Redesigning an antibody Fv against a DUF192 domain-containing protein

A lone tryptophan sat amid the site on this DUF192 domain-containing protein, among loops rich in arginine and proline and beside a short helix. Every structure and binding outcome here was computed, and none was measured.

Target: MMKTSFLFGLFLLLAGCQTTPHQVSINEVTFQVSLAEDDNSRAMGLMYKKSLPPDAGMLFIFPDSRPRAFWMKNTLIPLDILYFNHNKILVSIQADVPPCRNTTSRCPNYPSEKPAQYVLEINAGLADKYGFKVGDELILDLKK

Starting Fv: VH: QVQLQQSGAELVKPGASVKLSCKASGYNFIANPMNWVRQRPEQGLEWIGWIFPLVGETQYNEKFKGKATLTTDTSSSTAYMQLSRLTSEDSAVYFCAREDENGIPDYWGQGTLVTVSA VL: DIVMTQSPATLSVTPGDRVSLSCRASQSIKIVVHWYQQKSHESPRLLIKYASFLHSGIPSRFSGSGSGSDFTLSINSVEPEDVGVYYCQNNYFDEPTFGAGTKLELK

Binder residues carry H: or L: for the heavy or light chain, numbered sequentially along each. Residues without a prefix are the target's.

The first candidate put valine in place of L:Lys30, which grazed Gln94, and arginine in place of L:Tyr50, which lay against Pro67, Arg68 and Ala69. The modelled interaction got much weaker. Valine brushed Pro111 and Glu113, while arginine kept only Pro67, its positive charge probably unwelcome beside Arg68.

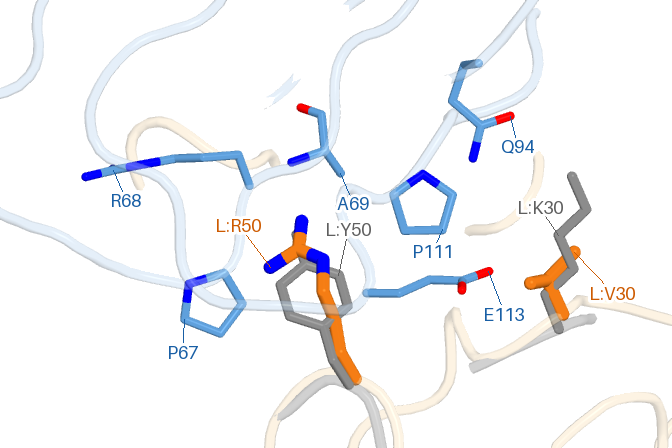
Arginine in place of L:Tyr50 and valine in place of L:Lys30, old side chains gray and new orange, with the target's Pro67, Arg68 and Pro111 in blue. Dashes in these pictures mark polar contacts in a single prediction; the discussion ignores those that don't recur across predictions.

Next came leucine in place of H:Phe52, which rested on Trp71, and phenylalanine in place of H:Glu101, which touched Phe62 and paired with Arg68. This was predicted to be severely damaging. No reliable pose emerged, so the contacts could not explain it.

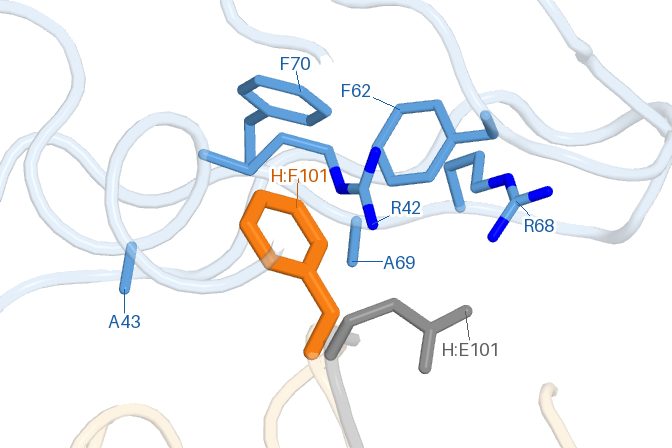
Phenylalanine in place of H:Glu101, with Phe62 and Arg68.

Aspartate went in place of H:Asn102, which leaned on Arg68 and hydrogen-bonded to the backbone of Pro67 and Ala69, and phenylalanine in place of H:Gly103, which had no lasting contact. The pair was predicted to be advantageous and entered the working design. Aspartate formed salt bridges with Arg66 and Arg68, and the ring settled against Ala69, Phe70, Trp71 and Asn109. Matched charge and newly buried surface could each have helped.

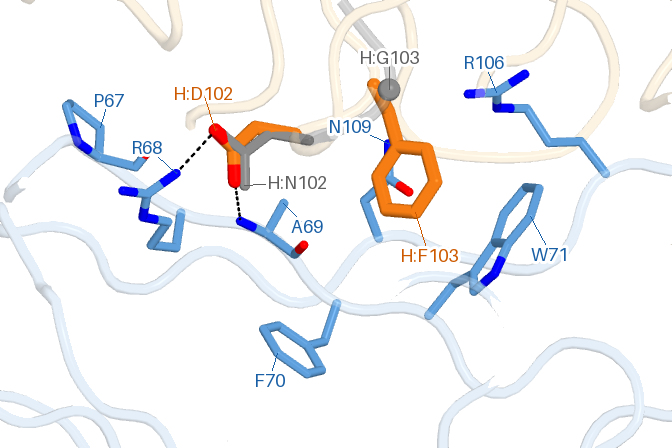
Aspartate in place of H:Asn102 and phenylalanine in place of H:Gly103, with Arg68, Phe70 and Trp71.

Three replacements followed: phenylalanine in place of H:Ala31, which touched Asp39; aspartate in place of H:Glu99, the partner of Arg106; and isoleucine in place of H:Glu101, now bridged to Arg42, Arg66 and Arg68. By the model, this candidate was far less likely to bind. It could not be placed with confidence, though lost arginine pairings were a plausible cause.

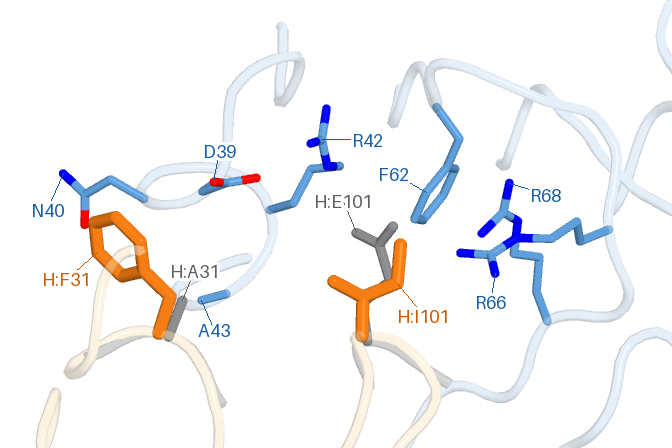
Isoleucine in place of H:Glu101 and phenylalanine in place of H:Ala31, with Asp39, Arg42 and Arg68.

Another candidate had aspartate in place of H:Glu101 and asparagine in place of H:Asp102, both arginine partners, plus threonine in place of L:Tyr92, which met Pro108 and Asn109. The modelled interaction weakened sharply. Neither heavy-chain position kept its salt bridges, and threonine merely skimmed Arg106. Reach, as well as charge, may have mattered at H:101.

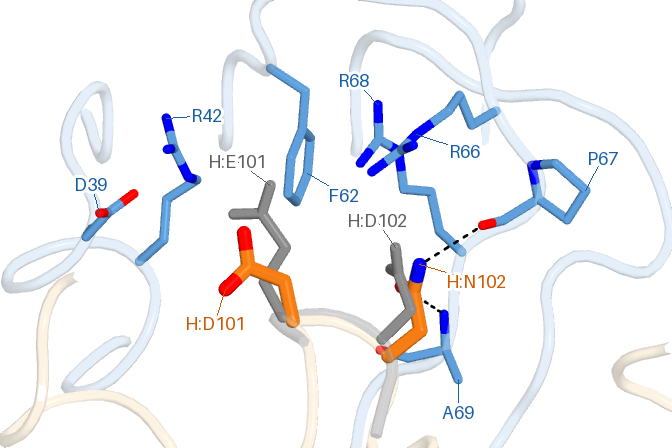
Asparagine in place of H:Asp102 and aspartate in place of H:Glu101, with Arg42, Arg66 and Arg68.

Leucine was tried in place of H:Asp102, which held Arg66, Arg68 and the Ala69 backbone, with aspartate in place of L:Pro96, which grazed Arg106. The predicted damage was large. Leucine lay on Pro67 and Arg68, and the new aspartate found no stable partner. Nonpolar packing apparently could not stand in for the polar bonds.

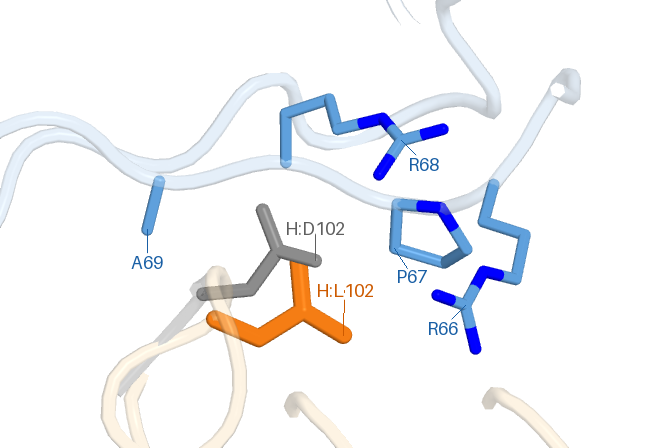
Leucine in place of H:Asp102, with Arg66, Pro67 and Arg68.

Tyrosine in place of H:Val55, which lightly touched Met47, Tyr48 and Asn74, came with valine in place of L:Pro96, beside Arg106. Binding became less likely, by the model. Tyrosine reached Met44, Met47 and the Ala43 backbone, but valine made no steady contact, and H:Gln59 and H:Glu99 released Arg106. The contacts left the cause unclear, although the proline may have shaped its loop.

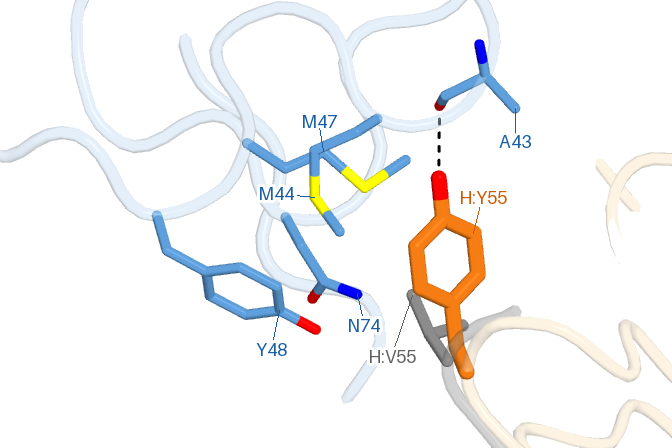
Tyrosine in place of H:Val55, with Ala43, Met44 and Met47.

Leucines then went in place of L:Phe53, which covered Pro67 and Glu113, and L:Tyr92, which lay on Pro108 and shared a backbone hydrogen bond with Asn109. The modelled interaction got weaker. Each leucine retained only its proline contact, suggesting that broad rings suited these loops better.

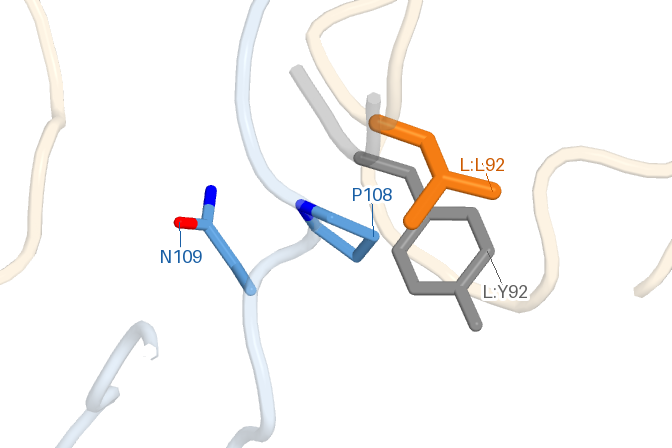
Leucine in place of L:Tyr92, with Pro108 and Asn109.

The arginine-bound acids changed again, with phenylalanine in place of H:Glu101 and glutamine in place of H:Asp102. This was predicted to be damaging. The ring nestled among Arg42, Ala43, Phe62 and Phe70, and glutamine bonded to the Pro67 backbone, but these gains seemingly did not repay the lost salt bridges.

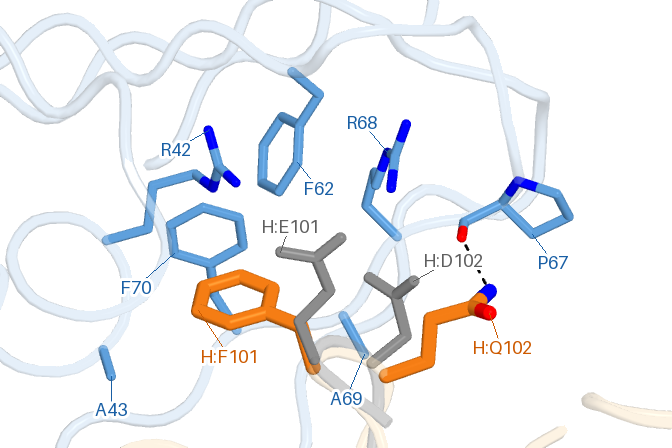
Phenylalanine in place of H:Glu101 and glutamine in place of H:Asp102, with Arg42, Phe62 and Pro67.

Lysine in place of L:Ile31, which sat on Pro111 and Glu113, accompanied proline in place of L:Asn91, whose backbone bonded to Asn109. The model made this candidate less likely to bind. Lysine engaged nothing consistently, proline brushed Arg106, and the neighboring L:Tyr92 lost its bond to Asn109. Lost packing or a distorted loop could have been responsible.

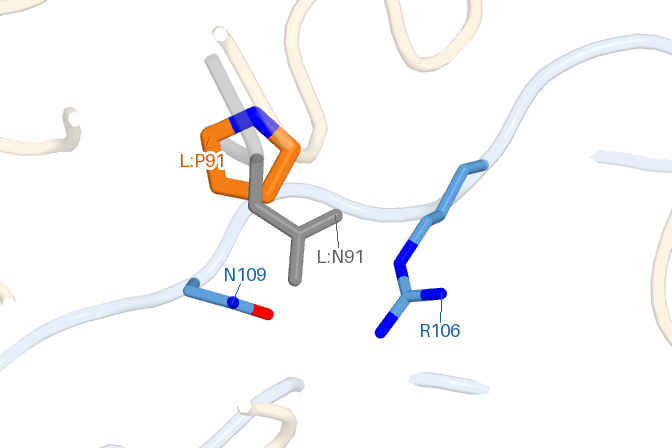
Proline in place of L:Asn91, with Arg106 and Asn109.

Alanine went in place of H:Leu54, which rested on the helix at Ala43 and Met44, and proline in place of H:Glu57, which bonded to Lys73 and Asn74. Together they were predicted to be highly damaging. With no dependable pose, the loss of helix packing and a salt bridge remained only a possible explanation.

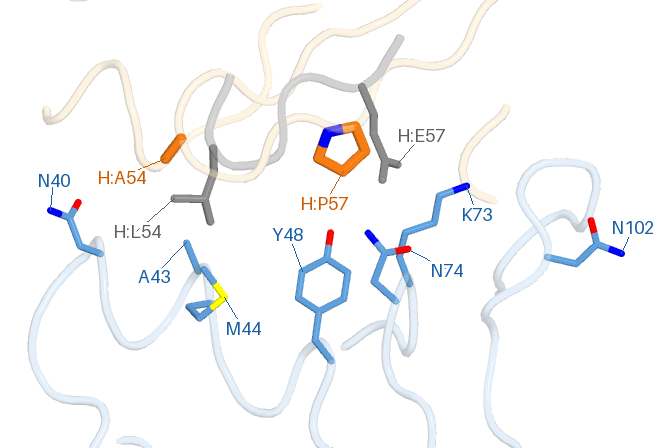
Proline in place of H:Glu57 and alanine in place of H:Leu54, with Met44, Lys73 and Asn74.

The next candidate carried phenylalanine in place of H:Asn32, which had no regular partner, and isoleucines in place of H:Leu54, on Ala43 and Met44, and H:Val55, loosely against Met47, Tyr48 and Asn74. The modelled interaction got stronger, and all three joined the working design. H:Phe32 met Asp39, H:Ile54 added Asn40, and H:Ile55 pressed on Met47 and Lys73. Fuller packing around the helix was the likely shared benefit.

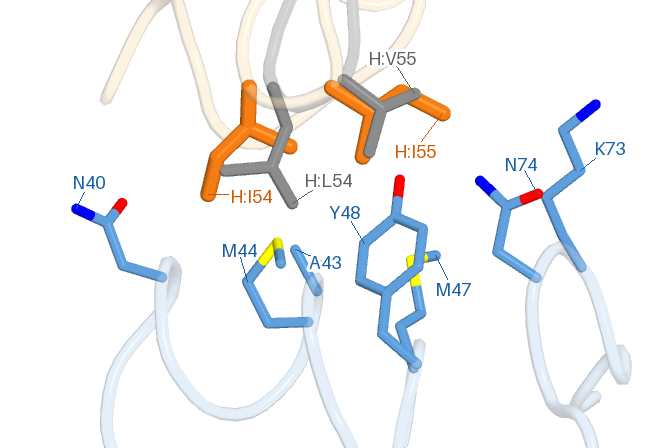
Isoleucines in place of H:Leu54 and H:Val55, with Asn40, Met44 and Met47.

Leucine returned in place of H:Ile54, on Asn40, Ala43 and Met44, alongside glutamate in place of H:Asp100, which scarcely reached Arg66. The modelled interaction weakened. Leucine kept the same partners and glutamate gained a salt bridge to Arg66, so the local contacts did not explain the result.

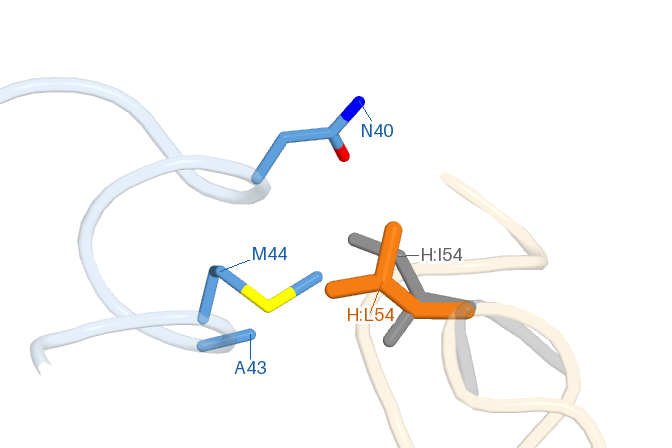
Leucine in place of H:Ile54, with Asn40, Ala43 and Met44.

Glutamine in place of H:Pro33, which lacked a stable contact, was combined with alanine in place of L:Asn91, backbone-bonded to Asn109. This candidate was more likely to bind, by the model, and became the working design. The new residues only grazed Trp71 and Asn109, respectively. Elsewhere L:Tyr50 bonded to Asn109, L:Phe93 met Arg106 and L:Asp94 met Trp71, while H:Gln59 lost contacts, so the benefit may have been indirect.

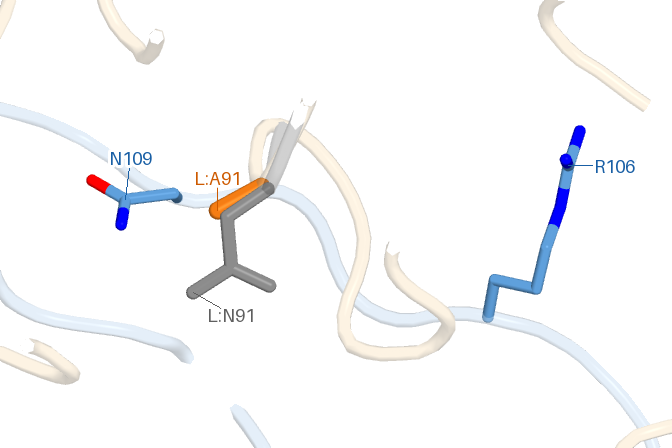
Alanine in place of L:Asn91, with Arg106 and Asn109.

Aspartate then went in place of H:Trp50, which lay on Trp71, and tyrosine in place of L:Phe93, on Arg106 and Pro108. The pair was predicted to be tolerated, with no clear gain, and the working design stood. Aspartate paired with Arg106, tyrosine kept Pro108, and H:Gln33 closed on Trp71, perhaps compensating for the missing ring.

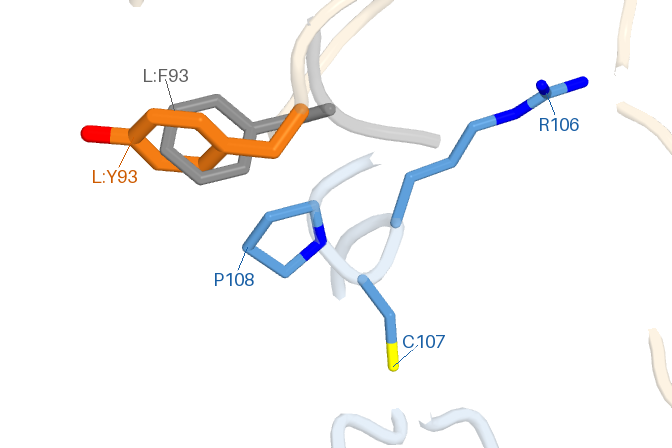
Tyrosine in place of L:Phe93, with Arg106 and Pro108.

Isoleucine was put in place of H:Phe32, on Asp39, and glycine in place of H:Phe103, on Ala69, Phe70 and Trp71. The modelled interaction became far weaker. Neither new residue held the target, and H:Asp102 lost its bond to Ala69. One or both rings probably supported the surrounding interface.

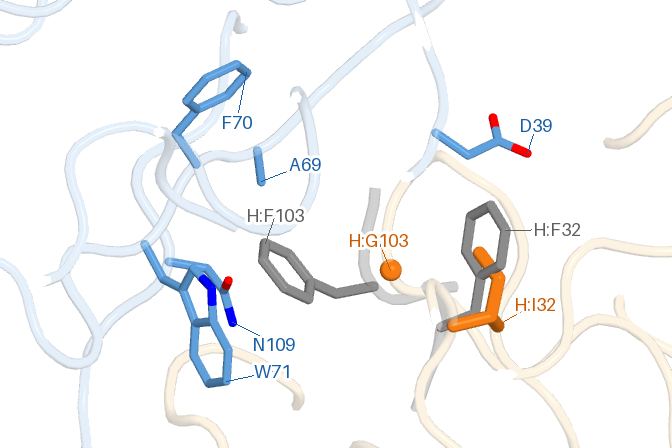
Glycine in place of H:Phe103 and isoleucine in place of H:Phe32, with Asp39, Phe70 and Trp71.

The best design overall carried H:Phe32, H:Gln33, H:Ile54, H:Ile55, H:Asp102, H:Phe103 and L:Ala91. By the model, it was far more likely to bind than the starting Fv, and its interface was confidently predicted.

Final Fv: VH: QVQLQQSGAELVKPGASVKLSCKASGYNFIAFQMNWVRQRPEQGLEWIGWIFPIIGETQYNEKFKGKATLTTDTSSSTAYMQLSRLTSEDSAVYFCAREDEDFIPDYWGQGTLVTVSA VL: DIVMTQSPATLSVTPGDRVSLSCRASQSIKIVVHWYQQKSHESPRLLIKYASFLHSGIPSRFSGSGSGSDFTLSINSVEPEDVGVYYCQNAYFDEPTFGAGTKLELK

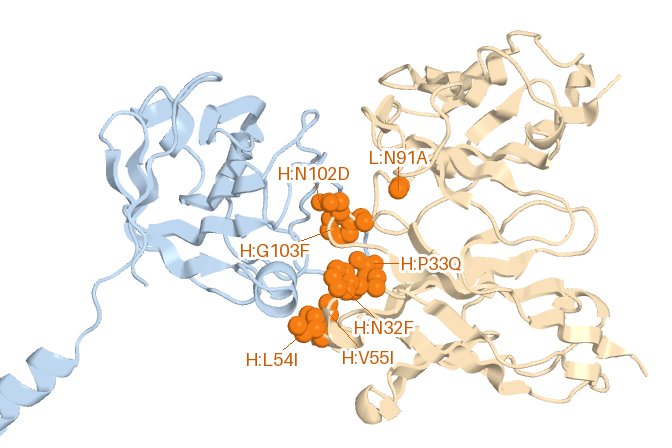
The whole final complex, with the target pale blue, the binder pale orange and side chains that differ from the start as orange spheres.

The predictions favored a heavy-chain loop combining acid and ring: glutamate at H:101 and aspartate at H:102 facing Arg68 and nearby arginines, then phenylalanine at H:103 against Ala69, Phe70 and Trp71. Around the helix they favored phenylalanine at H:32 and isoleucines at H:54 and H:55, with H:Phe52 retained on Trp71 and H:Glu57 on Lys73. On the light chain they favored aromatics at L:50, L:53, L:92 and L:93, and nonpolar L:Ile31, over the proline-rich loops.

Because replacements always came together, these preferences were inferred from combinations. The changes to avoid, by the model, were neutralizing the acids at H:101 and H:102 or shortening the former, bringing positive charge toward Arg68, stripping the rings from H:32 and H:103, and introducing proline at H:57 or L:91.